# Tuning a minibinder against a DUF3310 protein

The starting design is a 91-residue minibinder that lays two helices against a DUF3310 domain-containing protein from Bifidobacteriaceae. Every structure and binding outcome here comes from computation, with nothing measured.

The target sequence, possibly one domain of the protein: MSTPEYYKYDDGETHFECFDISRYYSGDWARVIQYVFRWQKKGGVEDLEKALACAKDARGNGMTPHPIIKSHILRRTINKKLYILWTQDFSNASKVWKNIKMHYDATDEVIDALEEMIRGAK

The starting binder: MEAKKKAYVKKVEKALKQVLKDFAKVKNVSKKSRKLIKAMREVAKELMRNILNAETEDKIDYLYYDAVDLLEVMADVVKDAKKADKEAENQ

Co-folded model of the target and the binder:
Amino acid sequence: MSTPEYYKYDDGETHFECFDISRYYSGDWARVIQYVFRWQKKGGVEDLEKALACAKDARGNGMTPHPIIKSHILRRTINKKLYILWTQDFSNASKVWKNIKMHYDATDEVIDALEEMIRGAK
Amino acid sequence: MEAKKKAYVKKVEKALKQVLKDFAKVKNVSKKSRKLIKAMREVAKELMRNILNAETEDKIDYLYYDAVDLLEVMADVVKDAKKADKEAENQ
């Protein structure tokens, strides 16, 4: 079964799928990435609300928005994709992608960005 | 611990200067590549500040290796930009 279009990134130069990023995160953060990635093409504001709930659950359980793998090579490829999503403002979510990418725990900043996006879409 | 911080920051700064110098040589730079390098340069500057402010040796090492990873992503972006520039020049 092929990957749905709403999980594909394609800017004509760079091609990847949401799962190339999200499969390397904890369950909650994988869901945040997936809901934010697809929200404009599939679930709308409801996907943002689901992402927010997952980010809050992650915060309550002490899970940071960083990959759970230790491979430096793999982390570099993930980071490059996040930089692309951030700088291209993919799915109108540049603040989310930036704060997930940050080298420090920016969980609160992700939550703030999601709340802002929800307010703007209503 | 202070000597280690300064040595790490000096290495990151030197590598950052070199990668930006190489990027400046690219004649035909896409908007995407410019945005990527700009964002990564700002993160590299923040990482250098955070290395100097770090409270533990583990955090110093973690931040330094994060900076090394970032610099390698930057180098990859510059390499792609040089390849695209060379192809445009030969058309």
């Amino acid at each position: 079964m092929s990957t749905p279009e709403y999980y594909k990134y394609d800017d004509g130069e760079t091609h990847f799928e949401c799962f190339d990023i999200s499969r390397y995160y904890s369950g909650d953060w994988a869901r945040v990435i997936q809901y934010v990635f697809r929200w404009q093409k599939k679930g709308g504001v409801e996907d943002l609300e689901k992402a927010l709930a997952c980010a809050k659950d992650a915060r309550g359980n002490g899970m940071t928005p960083h990959p759970i793998i230790k491979s430096h090579i793999l982390r570099r490829t993930i980071n490059k994709k996040l930089y692309i999503l951030w700088t291209q403002d993919f799915s109108n979510a540049s603040k989310v992608w930036k704060n997930i990418k940050m080298h420090y725990d920016a969980t609160d900043e992700v939550i703030d960005a999601l709340e802002e996006m929800i307010r703007g879409a209503k | 611990m202070e000597a280690k911080k300064k040595a790490y920051v000096k290495k990151v700064e030197k590598a950052l200067k070199q990668v930006l110098k190489d990027f400046a040589k690219v004649k035909n730079v896409s908007k995407k590549s410019r945005k990527l390098i700009k964002a990564m340069r700002e993160v590299a500057k923040e990482l250098m500040r955070n290395i100097l402010n770090a409270e533990t040796e583990d955090k110093i090492d973690y931040l330094y290796y994060d900076a090394v990873d970032l610099l390698e992503v930057m180098a990859d972006v510059v390499k792609d930009a040089k390849k695209a520039d060379k192809e445009a020049e030969n058309q």

Binder helix 2 runs from the target's Asp11 and Glu13, across Tyr83, Ile84 and Trp86, to the loop carrying His103. Helix 3 also reaches Tyr83 and His103, and meets target His72, Arg76 and Lys80. Each trial is compared with the reference, the best design so far.

## 1. L47N and D80E

Binder Leu47 rests against target His103, and binder Asp80 forms a salt bridge with target Lys80. Can a variant with L47N and D80E match the reference?

No, its predicted binding falls far short. Asn47 only grazes His103, and Glu80 finds no lasting partner. Either loss could be responsible.

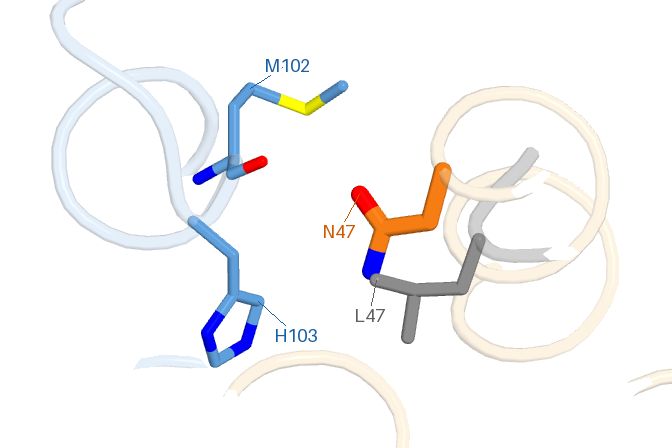
L47N beside target Met102 and His103, with the old side chain gray, the new one orange and target residues blue. Each close-up shows one of several predicted models, with close polar atoms joined by dashes; the discussion ignores those that don't recur across predictions.

## 2. M40S and L47Y

Binder Met40 lies against target Tyr83, and Leu47 against target His103. Do M40S and L47Y damage binding?

They do, severely, in the prediction. No reliable bound arrangement emerges. Serine may be too small to cover Tyr83, or tyrosine too bulky beside His103.

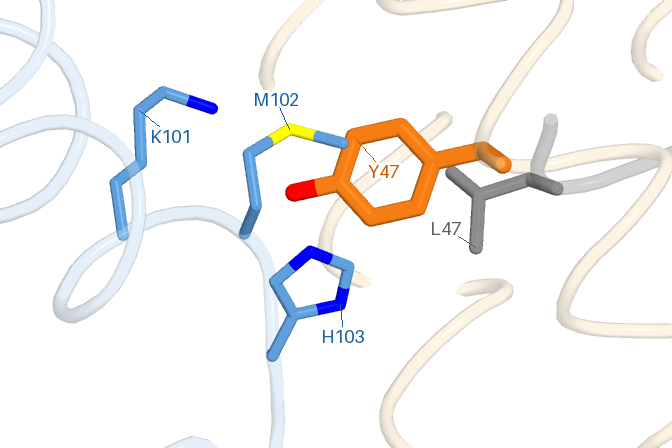
L47Y with target Lys101, Met102 and His103.

## 3. L36A and D66W

Binder Leu36 covers target Tyr83 and Ile84, while Asp66 just brushes target His103. Is binding preserved, improved or reduced after L36A and D66W?

Predicted binding is greatly reduced, and the binder's placement becomes uncertain. Alanine removes nonpolar surface and tryptophan adds considerable bulk, but their effects cannot be separated.

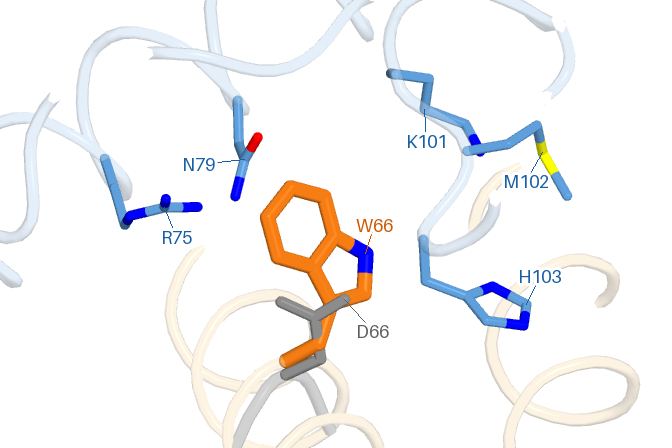
D66W with target Arg75, Asn79 and Lys101 to His103.

## 4. V73E

Binder Val73 sits against target Arg76 and Lys80. Does V73E strengthen or weaken the complex?

It weakens the modelled complex considerably. Glu73 touches Arg76 and hydrogen-bonds to target Asn79, but leaves Lys80 and forms no salt bridge. Arginine and lysine have long hydrocarbon stems, which probably suit valine better than a charged group.

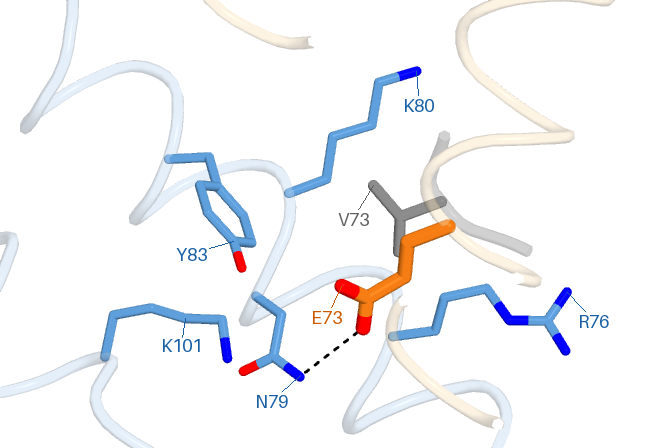
V73E among target Arg76, Asn79, Lys80, Tyr83 and Lys101.

## 5. L47N and D69E

Binder Leu47 contacts target His103, while Asp69 hydrogen-bonds to target His72 and leans on Arg76. Would L47N with D69E make the binder better?

Probably not; it looks worse. Glu69 switches to target Arg75 and Asn79, while binder positions 46, 47 and 50 all let go of His103. Both variants carrying Asn47 lose ground, which casts suspicion on it without isolating it.

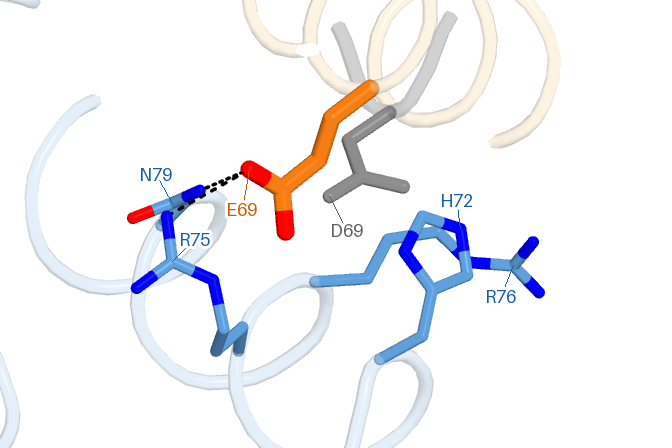
D69E with target His72, Arg75, Arg76 and Asn79.

## 6. A39S and A84E

Binder Ala39 nestles against target Trp86, and Ala84 has no consistent contact. How would binding shift with A39S and A84E?

It would likely weaken a great deal, and no dependable complex is predicted. A hydroxyl may be unwelcome against the tryptophan ring, though Glu84 could also contribute.

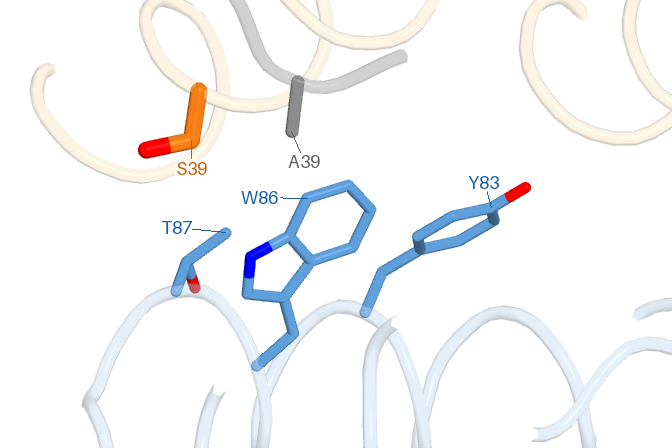
A39S with target Tyr83, Trp86 and Thr87.

## 7. L70R

Binder Leu70 presses on target Tyr83. Does L70R bind at least as well as the reference?

No, it is predicted to fall far below it, with no convincing docked position. A long, charged side chain probably fits poorly in this nonpolar patch.

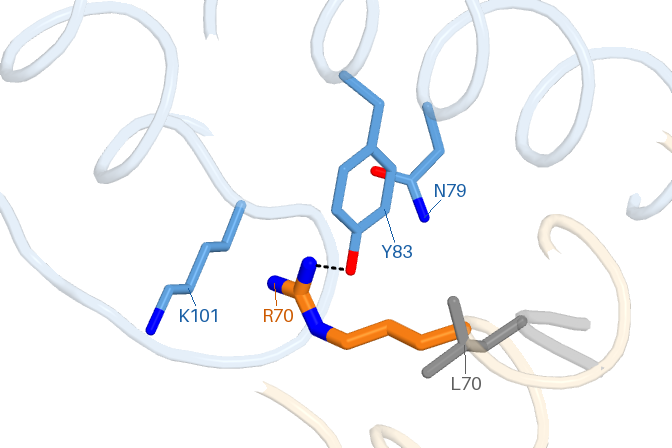
L70R with target Asn79, Tyr83 and Lys101.

## 8. L70A

L70A shortens the same binder leucine on target Tyr83. Does that harm binding?

It does; predicted binding suffers, though less than with arginine. Ala70 hardly reaches the ring, and new contacts from binder Tyr62 to target His66 and His103 do not compensate. The position seems to need both nonpolar character and reach.

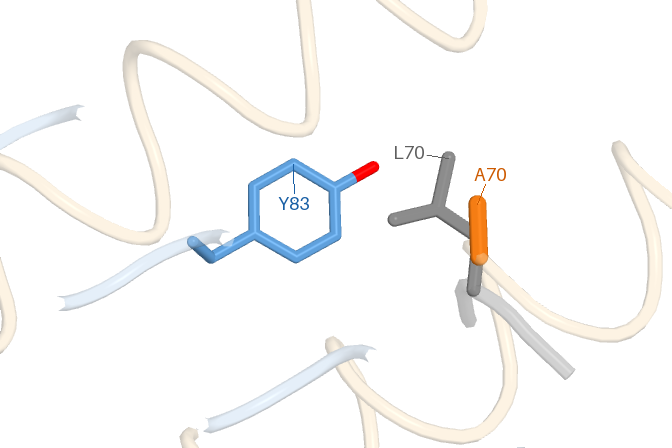
L70A beside target Tyr83.

## 9. K32I

Binder Lys32 forms salt bridges with target Asp11 and Glu13, hydrogen-bonds to Thr14 and touches Ile84. Does K32I preserve, improve or reduce binding?

It greatly improves predicted binding, and this variant becomes the reference. Ile32 lies against Asp11 and Glu13, and the binder shifts. Its Ser30 hydrogen-bonds to Glu13 and its Lys35 and Leu36 reach target Thr87, while positions 46, 47 and 50 release His103.

The contacts alone do not explain the gain. Exposed salt bridges often contribute little because water competes for the charges, so a compact side chain may simply seat better.

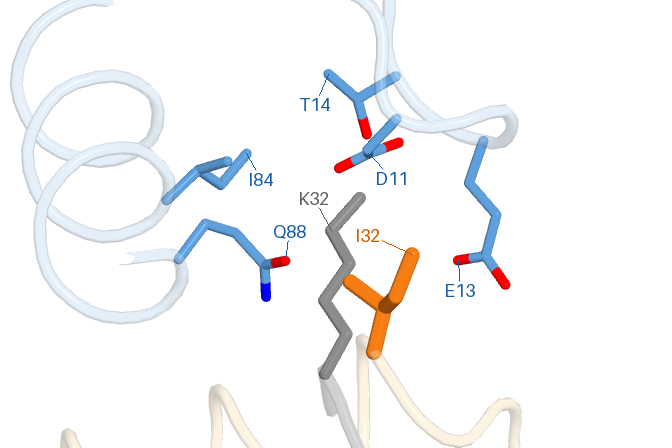
K32I with target Asp11, Glu13, Thr14, Ile84 and Gln88.

## 10. K35M and D66I

In the new reference, binder Lys35 hydrogen-bonds to the backbone of target Thr87. Binder Asp66 touches target Lys101 and His103 and bonds to the backbone from Met102 to Tyr104. Do K35M and D66I tighten or loosen the complex?

They are expected to loosen it drastically, leaving no trustworthy placement. Neither new side chain can replace those hydrogen bonds, a plausible cause.

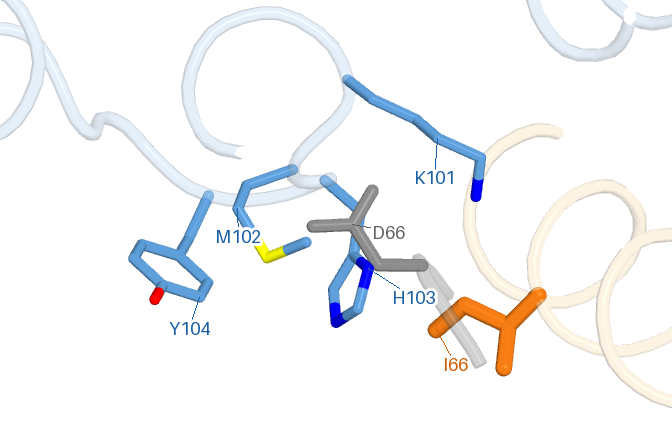
D66I with target Lys101 to Tyr104.

## 11. D69Y

Binder Asp69 now hydrogen-bonds to target His103. Would D69Y make a better binder?

Probably not; it looks much worse. Tyr69 spreads over target His72, Arg75, Arg76 and Asn79, but helix 2 loses contacts with target Tyr83 and Thr87. The large ring may gain its foothold at the other helix's expense.

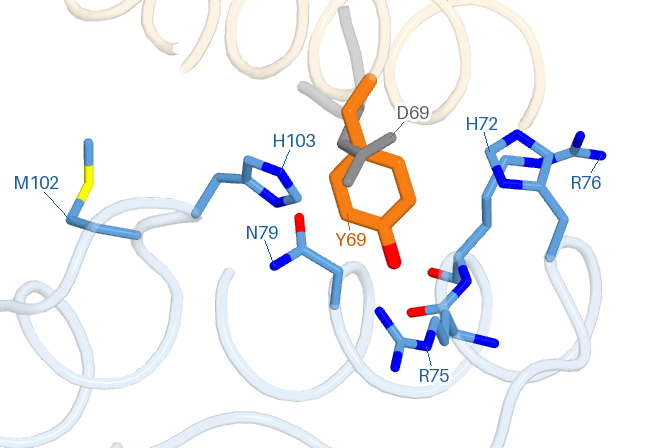
D69Y with target His72, Arg75, Arg76, Asn79, Met102 and His103.

## 12. Y65E and E72F

Binder Tyr65 rests on target His103, and binder Glu72 hydrogen-bonds to target His72. How would binding respond to Y65E and E72F?

It would probably strengthen, and both substitutions join K32I in the reference. Phe72 lies against target Arg76, while Glu65 only skims His72. Binder Glu46, Leu47 and Asn50 return to His103 as the Thr87 contacts fade. Aromatic rings often pair well with arginine, though this trial cannot divide the credit.

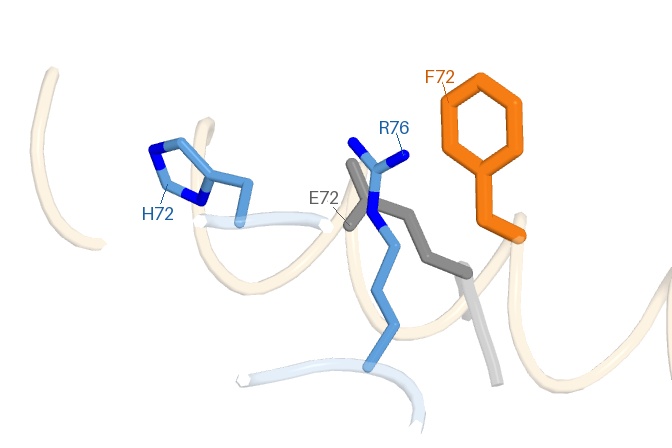
E72F with target His72 and Arg76.

## 13. D69Y in a new setting

Binder Asp69 now hydrogen-bonds to target His72 and forms a salt bridge with Arg76. Can D69Y equal the reference here?

No, the prediction puts it far behind. Tyr69 touches target Arg75 and Arg76 but keeps neither polar interaction, and binder Glu46 and Asn50 leave His103. Across both settings, a short acid appears to fit better than a ring.

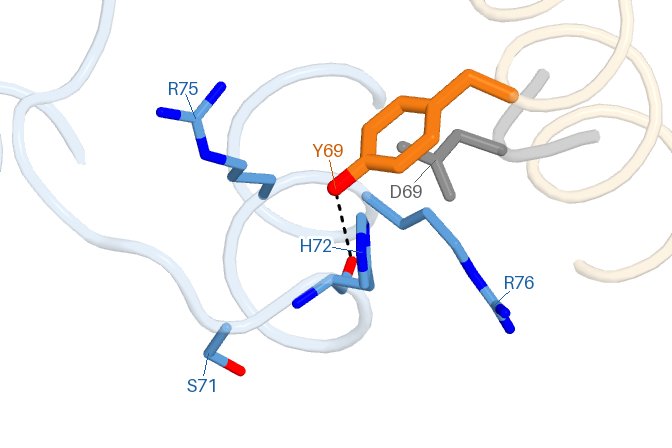
D69Y with target Ser71, His72, Arg75 and Arg76.

## 14. F72E

Binder Phe72 sits on target Arg76. Does F72E, which restores the original glutamate, hurt binding?

It does; computed binding drops sharply. Glu72 makes only glancing contact with target His72 and Arg76, and binder positions 46, 47 and 50 slip off His103. Since Glu65 remains, this points to phenylalanine as the source of the gain in trial 12.

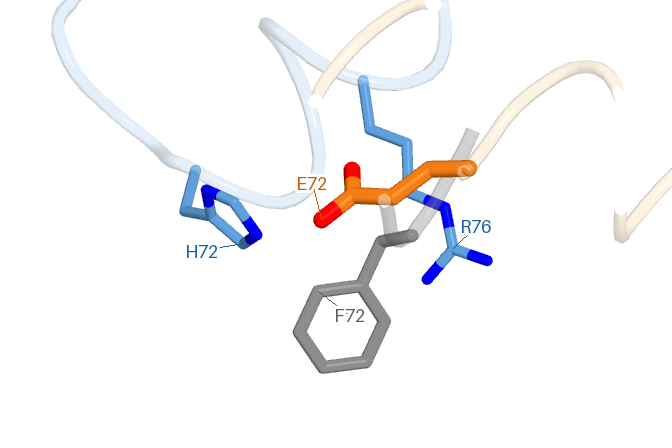
F72E with target His72 and Arg76.

## 15. E42K and V73T

Binder Glu42 has no regular partner, and Val73 lies against target Arg76 and Lys80. Is binding maintained, raised or lowered by E42K and V73T?

Predicted binding is much lower. Lys42 stays clear of the target, Thr73 keeps only Lys80, and binder Asp69 trades Arg76 for Arg75. As with V73E, polarity at position 73 may be the problem, although the charge reversal at 42 could matter too.

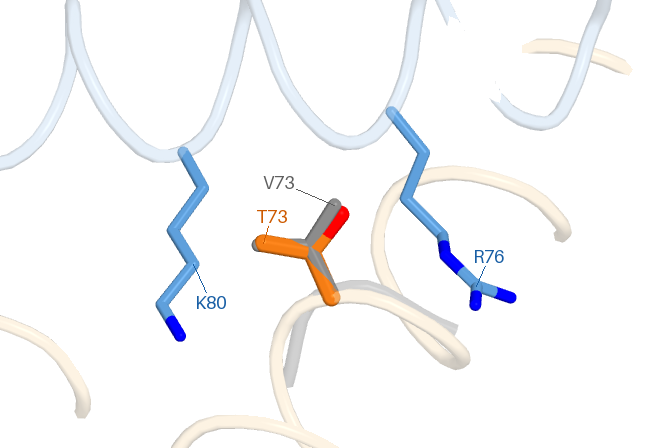
V73T with target Arg76 and Lys80.

## 16. D76R

Binder Asp76 forms a salt bridge with target Lys80. Does D76R strengthen or weaken the complex?

It weakens it markedly in the prediction. The binder moves, and its new arginine forms salt bridges with target Asp11 and Glu13, displacing binder Ser30 and Ile32 there. Repulsion from Lys80 and attraction to those acids may draw it into a poorer arrangement.

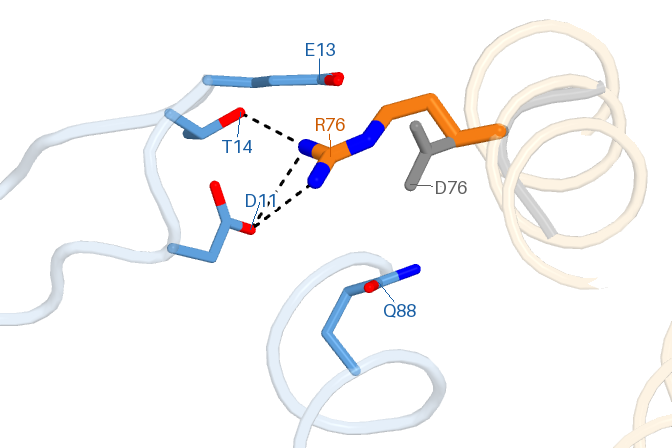
D76R with target Asp11, Glu13, Thr14 and Gln88, the old binder overlaid on the new pose.

## What this target wants

The best design comes from trial 12 and carries K32I, Y65E and E72F. Its predicted binding is far better than the starting design's, with a confidently modelled interface.

Its sequence: MEAKKKAYVKKVEKALKQVLKDFAKVKNVSKISRKLIKAMREVAKELMRNILNAETEDKIDYLYEDAVDLLFVMADVVKDAKKADKEAENQ

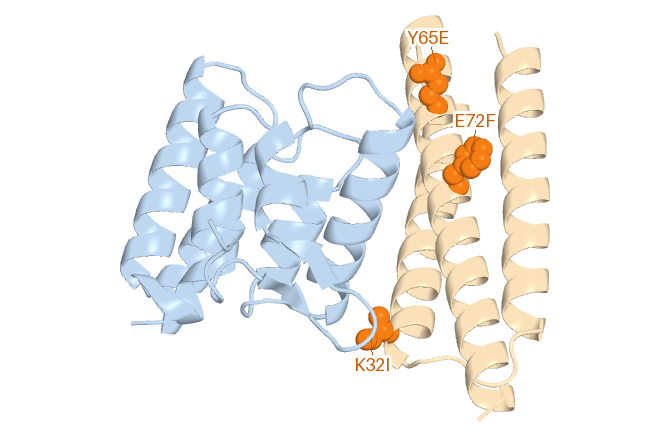
The whole final complex, with the target pale blue, the binder pale orange and side chains that differ from the start as orange spheres.

The predictions favor a nonpolar center, with binder Leu36, Ala39, Met40, Val43 and Leu70 covering target Tyr83, Ile84 and Trp86. Of these, only Leu70 is tested alone, and it suits the site better than either alanine or arginine. At one end, they favor isoleucine over lysine at binder position 32, despite the target acids beside it. At the other, the best design surrounds target His103 with Glu46, Leu47, Asn50, Tyr62, Leu63 and Asp66.

Along target His72, Arg76 and Lys80, they favor a mixture from the binder: an aromatic ring at 72, a compact nonpolar side chain at 73, and short acids at 69, 76 and, less certainly, 80. They argue against tyrosine at 69, polar side chains at 73 and arginine at 76. Opposite charges alone are a poor guide here, because the fit of both helices seems to matter more than any added salt bridge.